User: The target is a PepSY domain-containing protein from Pseudomonas.

Target sequence: MWKLTIFLAALGSANLAFADAQCTRADRSTWQLESIFRSAMKQQGYRITKFRVTPGNCYEIYAFDRSSDRVELYFHPVTFALVKAEPVLRR

Starting antibody Fv, numbered sequentially along each chain: VH: EVQLVQSGAEVKKPGASVKVSCKASGYTFTSYFIHWVRQAPGQGLEWIGGIIILFGDTIYRRKFQGRVTMTADTSTSTVYMELSSLRSEDTAVYYCARFESADLLYWGQGTLVTVSS VL: DVQVTQSPSSLSASVGDRVTITCRSSQSQQFLGLKSLVSWYLHKPGKAPQLLIYEISNRASGVPDRFSGSGSGTDFTLTISSLQPEDFATYYCMQSLGNIFTFGQGTKVEIK

Predicted structure:
Amino acid sequence: MWKLTIFLAALGSANLAFADAQCTRADRSTWQLESIFRSAMKQQGYRITKFRVTPGNCYEIYAFDRSSDRVELYFHPVTFALVKAEPVLRR
Amino acid sequence: EVQLVQSGAEVKKPGASVKVSCKASGYTFTSYFIHWVRQAPGQGLEWIGGIIILFGDTIYRRKFQGRVTMTADTSTSTVYMELSSLRSEDTAVYYCARFESADLLYWGQGTLVTVSS
Amino acid sequence: DVQVTQSPSSLSASVGDRVTITCRSSQSQQFLGLKSLVSWYLHKPGKAPQLLIYEISNRASGVPDRFSGSGSGTDFTLTISSLQPEDFATYYCMQSLGNIFTFGQGTKVEIK
Repeated sequence: MWKLTIFLAALGSANLAFADAQCTRADRSTWQLESIFRSAMKQQGYRITKFRVTPGNCYEIYAFDRSSDRVELYFHPVTFALVKAEPVLRR
Repeated sequence: EVQLVQSGAEVKKPGASVKVSCKASGYTFTSYFIHWVRQAPGQGLEWIGGIIILFGDTIYRRKFQGRVTMTADTSTSTVYMELSSLRSEDTAVYYCARFESADLLYWGQGTLVTVSS
Repeated sequence: DVQVTQSPSSLSASVGDRVTITCRSSQSQQFLGLKSLVSWYLHKPGKAPQLLIYEISNRASGVPDRFSGSGSGTDFTLTISSLQPEDFATYYCMQSLGNIFTFGQGTKVEIK
């Protein structure tokens, strides 16, 4: 009985992404638009291949930088500051 | 738990260099950025610069450009800040801090560097 | 070059007093969608600085609700609604723009 209940609760907790980068707690209405963000990244020389909003309220991109190297970067959706960077291990 | 543990106090003469270490634990070291901030006696906090660990890219405050070098050793999860051509006004407590959410949330305990003849 | 100015430089207060510290940042916002934010730090001798307020008005984890932040544009305020013995310290505002930081000069809050 306890094993099944605890297991289901633990699975629910896994959705909280407590290991993910945290970018902001600001209300989403204060975030800059994705279109503005994409324009800013293009101006900095990034060519975005994938974009998402993370559970930690980051604008996450997979992109090529100016050197055509693959990058995975996490940005603050209000300030556009770079918050976190991850290695792209699989090509 | 995120922890930043710095090397011990240093006493240096003018014209020497100092290298302060900051050992990180409790998170994926290469995913985040370390910044350095100092406070001279009777003065406020002053940002020195930072390093993006994964790329080895550095950003230094203009005042320190040419005298400061920040490096990282991923095998030991340690960041180093080296300040050269020391002067008496470089006497300060030096802090490392982890950048998070546009702010400096996690701080080392501080390293006193004294520059005296 | 961003300049950040705090006021006052120091103040004397008693336990239970309401304390207000102001921060004014210079207006340099001409980059690629970057926006600056203001945060507040507490610093006591012999201890590391401690983040109090981030994103203008949000308390950091574990910070008592007597601390509040407000402001917009170039003018920002930290308020301590009822000063406690542990609140005698130096307070700093900090402006972040991307990964570049500028601290104010600090405000020393001393016991009267």

Advisor: All structures and effects on binding discussed here are computed predictions, not measurements.

User: What do light K35M and light N99S do together?

Advisor: They are predicted to diminish binding. In the starting template, light K35 rests against target Q32 and pairs its backbone with target T79, while light N99 hydrogen-bonds to the backbone of target L82. Serine may be too short to make that bond, but the variant cannot be placed reliably, and neither mutation can be singled out.

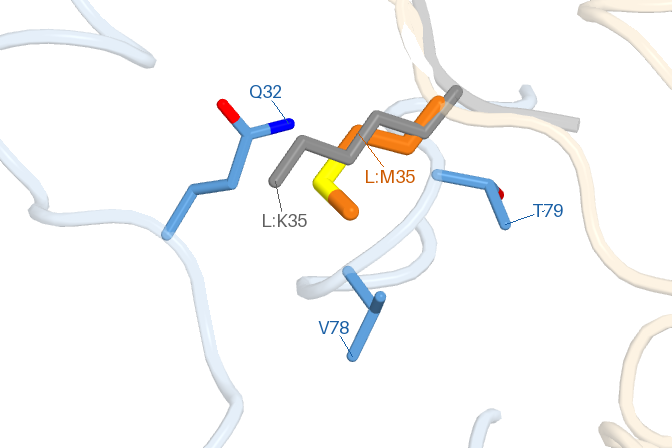
Light K35M near target Q32, V78 and T79, with the old side chain gray, the new one orange and target residues blue. Only one of the repeated predictions is pictured each time, with dashes for its possible hydrogen bonds; the text counts only contacts that most of the models share.

User: What about heavy F33H?

Advisor: This mutation is predicted to diminish binding sharply. Heavy F33 lies against target L82, V83 and K84, and with histidine no dependable binding arrangement emerges. A smaller, more polar ring probably makes a poorer partner for that leucine.

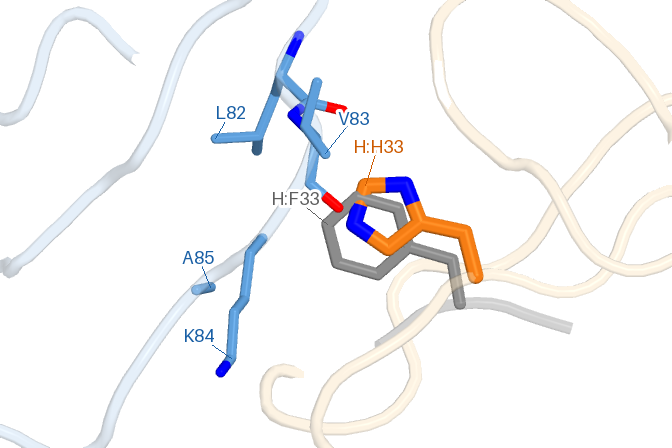
Heavy F33H beside target L82, V83 and K84.

User: How does heavy Y32V with heavy S101H fare?

Advisor: Predicted binding is greatly diminished. Heavy Y32 leans on target K84, and heavy S101 sits against target C23, hydrogen-bonding to its backbone. Valine could lose the lysine contact, or histidine could crowd the serine's site, but the modelled complex is too uncertain to tell.

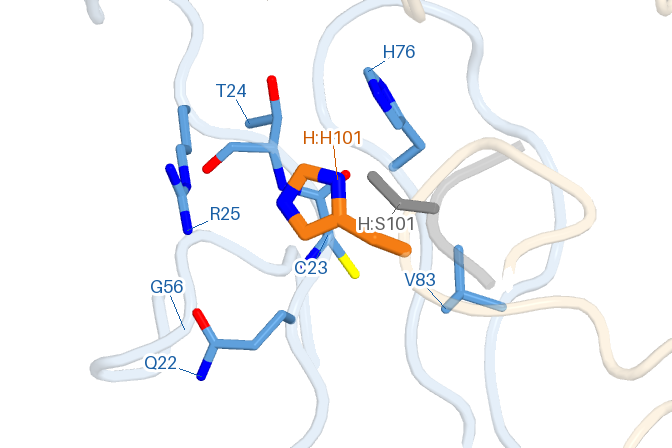
Heavy S101H, laid onto the template's pose, near target Q22, C23, T24 and H76.

User: And heavy F99R with light E55K?

Advisor: The pair is predicted to diminish binding severely. Heavy F99 only grazes target A81, L82 and V83, whereas light E55 hydrogen-bonds to target T24 and H76. Lysine cannot accept hydrogen bonds as glutamate does, and arginine brings charge toward a nonpolar patch. Either could explain why the variant finds no convincing fit.

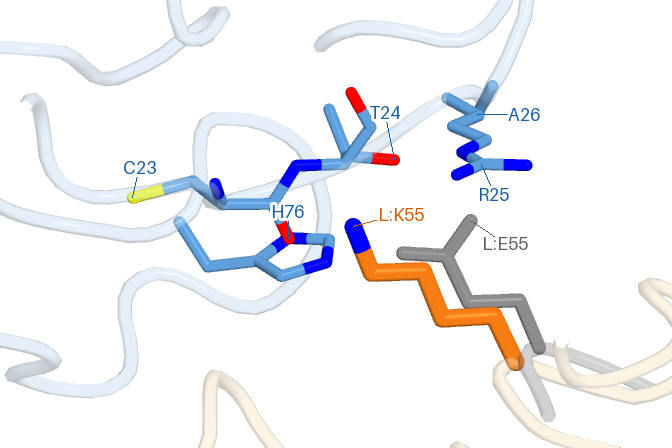
Light E55K, laid onto the template's pose, near target T24, R25 and H76.

User: What happens with heavy S31D?

Advisor: It is predicted to diminish binding steeply. Heavy S31 touches target K84, pairs its backbone with target A85 and hydrogen-bonds to target E86. The new contacts are unresolved, but aspartate would put a negative charge beside that glutamate, so repulsion is a likely cause.

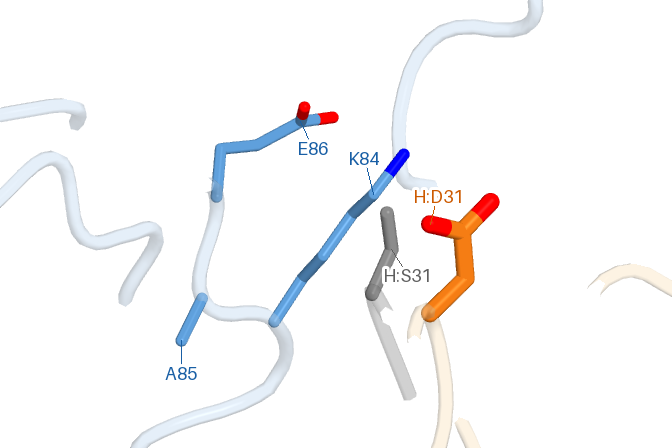
Heavy S31D beside target K84, A85 and E86.

User: How about heavy L54R?

Advisor: Binding is predicted to be much diminished. Heavy L54 covers target A85, E86 and P87 at the end of a strand, and the arginine variant has no trustworthy placement. Despite the nearby glutamate, this spot seems to prefer compact nonpolar packing to a long, charged side chain.

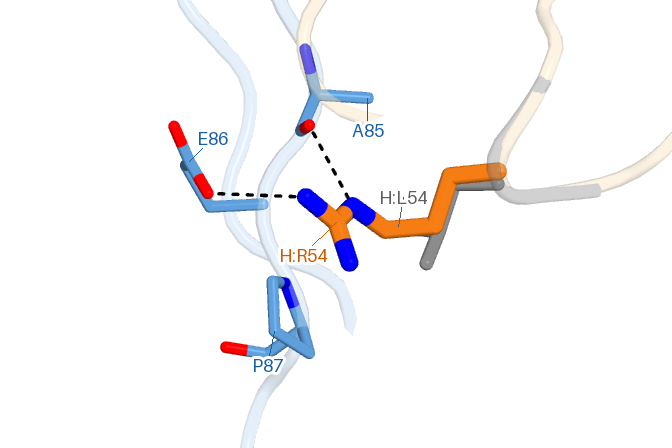
Heavy L54R beside target A85, E86 and P87.

User: What does heavy F55L do?

Advisor: It is predicted to boost binding, and this variant becomes the template. Phenylalanine contacts target V71, L73 and A85; leucine keeps L73 and A85. Elsewhere, heavy I52 meets target L82, heavy F99 meets target A81, and heavy S31 trades its hydrogen bond to target E86 for one to the A85 backbone. Heavy F33 loses contact with target V83 and K84. The smaller side chain may let the heavy loops settle more comfortably along this strand.

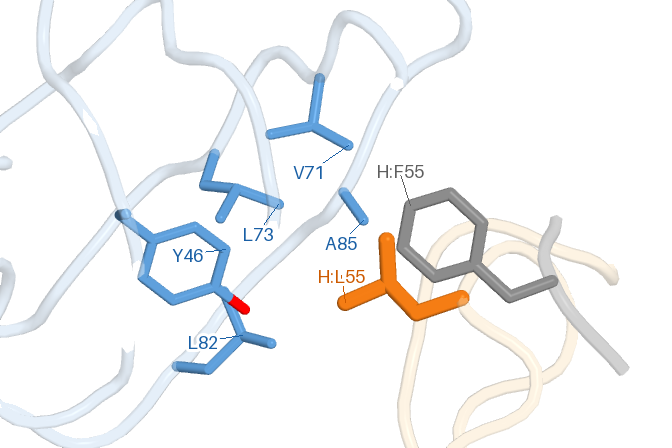
Heavy F55L among target V71, L73, L82 and A85.

User: What about light L32Q with light N99F?

Advisor: Together they are predicted to diminish binding sharply. In this template, light L32 just brushes target Q43, while light N99 nestles against target A81 and L82 and bonds to the L82 backbone. Phenylalanine's side chain cannot make that hydrogen bond, making it the likelier culprit, though the mutations are not separated and the variant's geometry is uncertain.

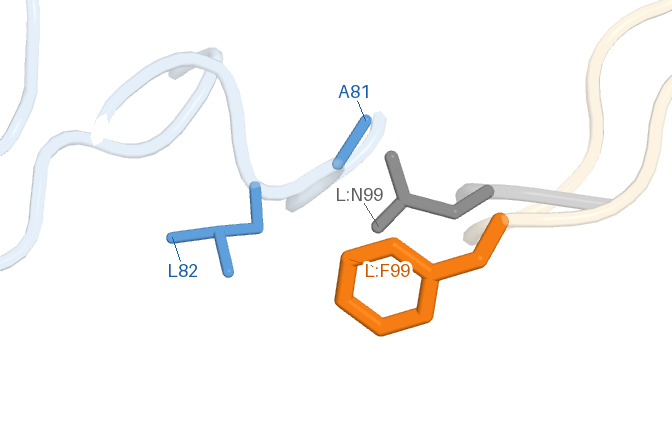
Light N99F beside target A81 and L82.

User: And heavy L54M?

Advisor: Methionine is predicted to diminish binding greatly. It touches target A85, E86 and P87 just as leucine does, so the contacts do not explain the loss. Taken with the arginine result, it suggests that leucine's branched shape matters.

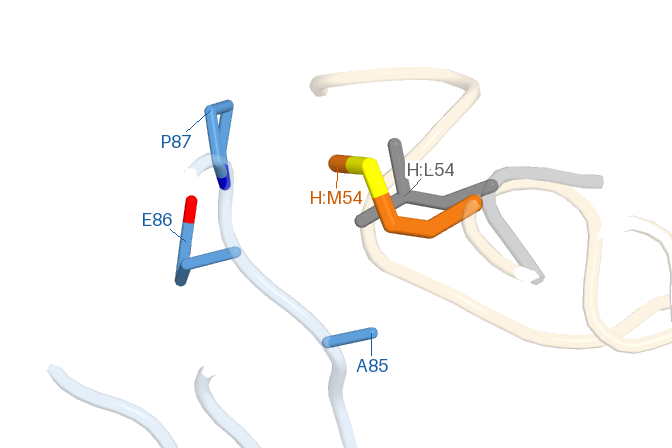
Heavy L54M beside target A85, E86 and P87.

User: How does light L34G fare?

Advisor: A boost in binding is predicted, so the mutation joins heavy F55L in the template. Leucine rests on target F80, whereas glycine only skims target Q32, V78, T79 and F80. The gains come from its neighbors: light L32 reaches target Q44, light K35 pairs its backbone with target V78, and light L37 packs against that same valine. Glycine's small size and flexibility probably let CDR-L1 lie closer to the target.

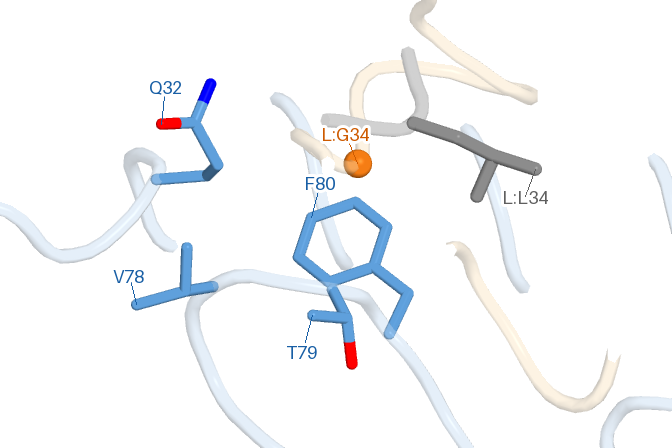
Light L34G near target Q32, V78, T79 and F80.

User: What follows from heavy F33R with light F31R?

Advisor: This variant is predicted to diminish binding. Heavy R33 keeps the contact with target L82 and adds a hydrogen bond to its backbone, while light R31 gives up phenylalanine's faint contact with target Q44 and F80. Heavy S31 regains its bond to target E86, but heavy L55 leaves target A85 and light N99 leaves target A81. The added hydrogen bonds apparently do not repay the lost packing.

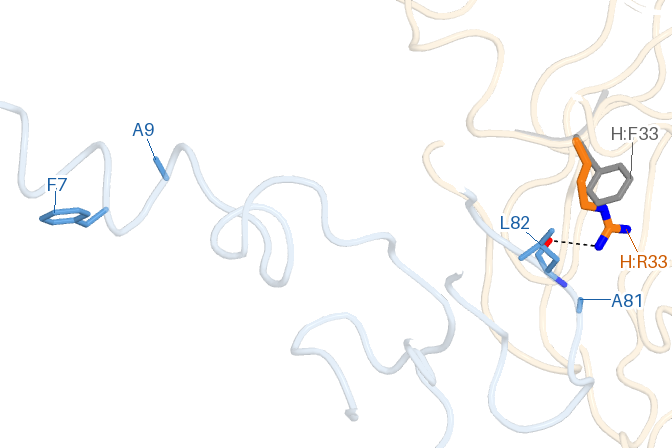
Heavy F33R near target F7, A9, A81 and L82.

User: What about heavy F33Y with heavy F99Q?

Advisor: They are predicted to boost binding, and both enter the template. Heavy Y33 preserves aromatic packing against target L82. Heavy Q99 exchanges phenylalanine's contacts with target A81 and V83 for a hydrogen bond to the L82 backbone, and heavy S101 moves its bond from the backbone of target Q22 to that of C23. A neutral amide plausibly suits this exposed backbone, but the credit belongs to the pair.

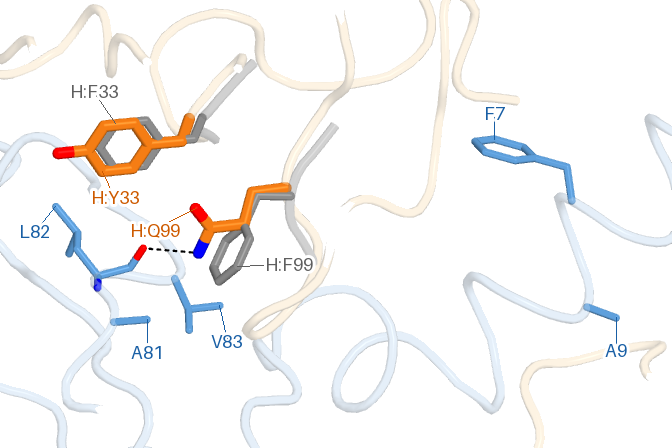
Heavy F99Q and heavy F33Y near target A81, L82 and V83.

User: What does light F31T do?

Advisor: Predicted binding is about the same, so the template stays. Light F31 only grazes target Q44 and F80, and threonine makes no lasting contact. Light L32 also loses its contact with target A40, at little apparent cost.

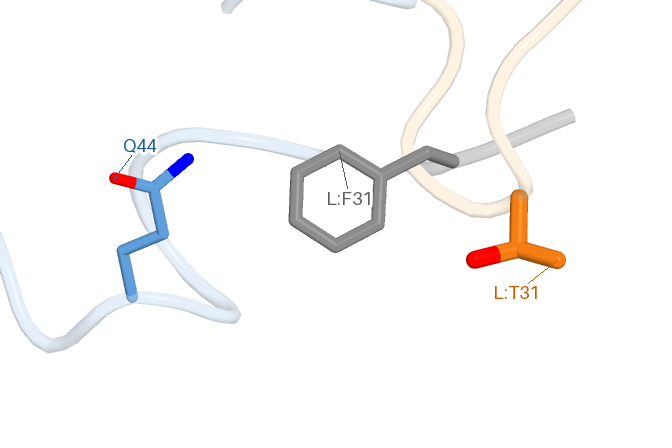
Light F31T near target Q44.

User: And light N99M?

Advisor: That mutation is predicted to diminish binding severely. Methionine still touches target A81 and L82 but loses the hydrogen bond to the L82 backbone. The antibody shifts, taking heavy L55 off target L73 and A85, and light L32 off target Q44. This lone change suggests that asparagine's bond helps position both chains.

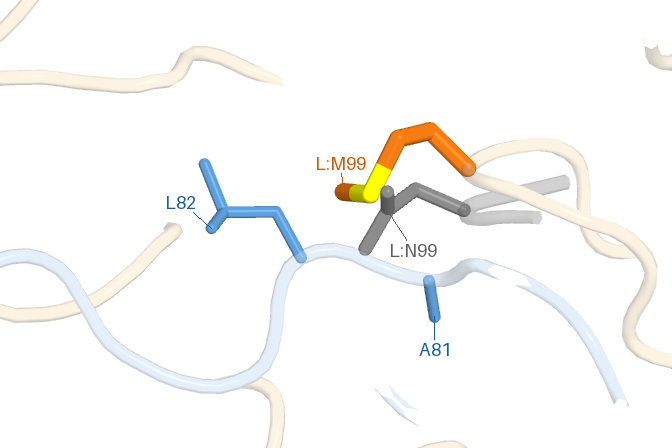
Light N99M beside target A81 and L82.

User: How does heavy S31Y with light K35L fare?

Advisor: It is predicted to leave binding roughly unchanged, and neither mutation is kept. Heavy Y31 spreads across target K84 through P87, losing serine's side-chain bond to A85 but retaining the backbone pairing. Light L35, like lysine, touches target Q32 and pairs with the V78 backbone. Both positions seem to work largely through their main chains, though opposing effects could be cancelling.

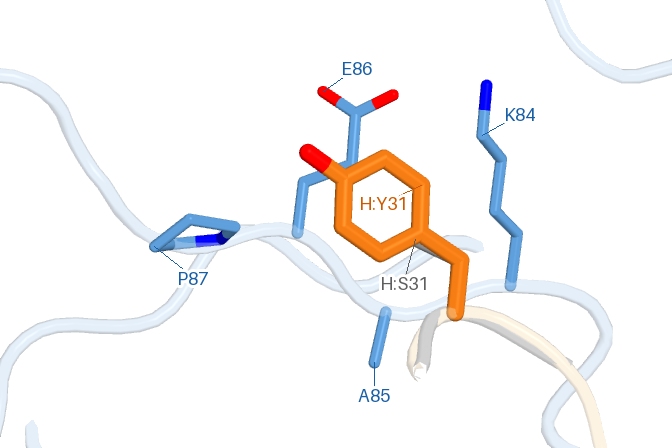
Heavy S31Y beside target K84, A85, E86 and P87.

User: What happens with light F31N?

Advisor: Little change in binding is expected, and the template keeps phenylalanine. Its slight contact with target Q44 and F80 disappears with asparagine, as with threonine, so this side chain probably contributes little.

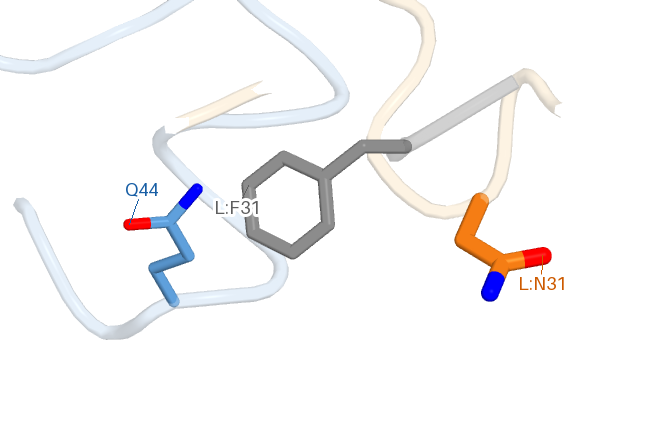
Light F31N near target Q44.

User: How about heavy Y32F with light N99Y?

Advisor: These are predicted to diminish binding sharply. Heavy F32 still leans on target K84. Light Y99, however, loses the hydrogen bond to target L82 and hardly reaches A81 or L82, while neighboring light G98 loses its backbone pairing with target T79. Given the methionine result, replacing asparagine is the more likely cause.

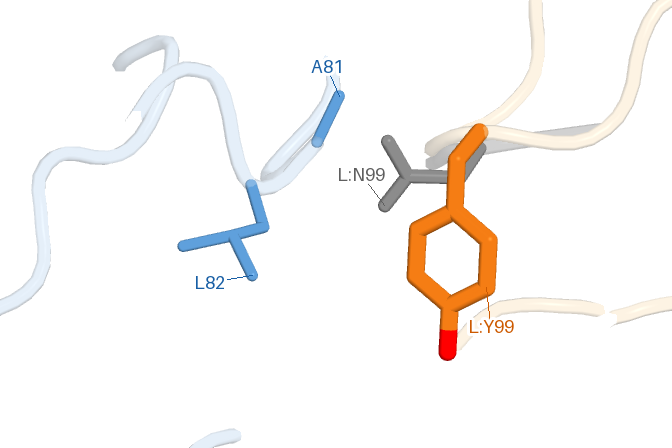
Light N99Y beside target A81 and L82.

User: And light N58Q with light G98A?

Advisor: Binding is predicted to hold about steady, so the template is unchanged. Light Q58 packs against target R25, which asparagine only brushes, but light Y54 loses its own packing there, perhaps an even trade. Light A98 keeps glycine's backbone pairing with target T79.

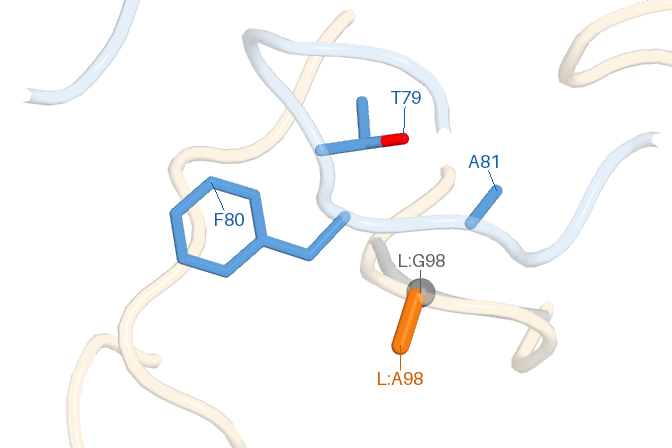
Light G98A near target T79, F80 and A81.

User: Which variant ranks highest overall?

Advisor: The one carrying heavy F33Y, heavy F55L, heavy F99Q and light L34G. Together these are predicted to boost binding greatly over the start, and the interface is modelled with confidence.

Its sequence: VH: EVQLVQSGAEVKKPGASVKVSCKASGYTFTSYYIHWVRQAPGQGLEWIGGIIILLGDTIYRRKFQGRVTMTADTSTSTVYMELSSLRSEDTAVYYCARQESADLLYWGQGTLVTVSS VL: DVQVTQSPSSLSASVGDRVTITCRSSQSQQFLGGKSLVSWYLHKPGKAPQLLIYEISNRASGVPDRFSGSGSGTDFTLTISSLQPEDFATYYCMQSLGNIFTFGQGTKVEIK

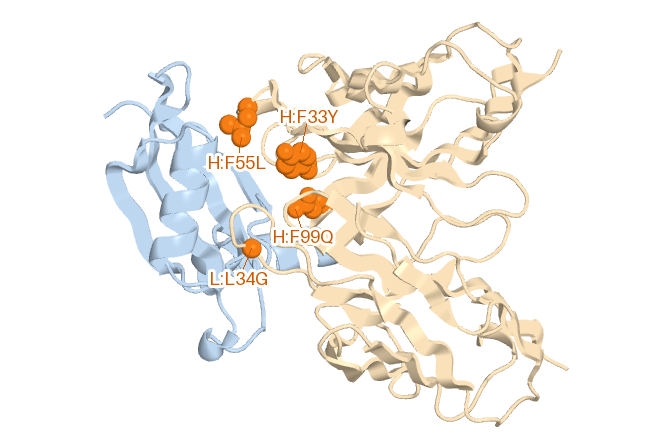
The whole final complex, with the target pale blue, the antibody pale orange and side chains that differ from the start as orange spheres.

User: What does this target want from a binder?

Advisor: The predictions favor hydrogen bonds to the target's exposed backbone, surrounded by closely fitting side chains. Target L82 is central: the amides of light N99 and heavy Q99 bond to its backbone, while aromatic heavy Y33 and aliphatic heavy I52 pack against it. Nearby, leucines at heavy 54 and 55 suit the surface formed by target L73 and A85 through P87, and heavy Y32 lays a ring against target K84.

Heavy 31, light 35 and light 98 pair their backbones with target A85, V78 and T79, respectively, and tolerate some side-chain variation. Glycine is favored at light 34, while light 31 accepts small polar residues. Around target C23, T24 and H76, the predictions favor keeping small, polar heavy S101 and acidic light E55, although the evidence for each comes from paired mutations.

They argue against replacing light N99 or heavy L54, putting histidine at heavy 33, or placing an acid at heavy 31 beside target E86. Every variant that introduces arginine or lysine is also predicted to diminish binding, so neutral hydrogen-bonding groups and well-fitted nonpolar side chains look like the better choices.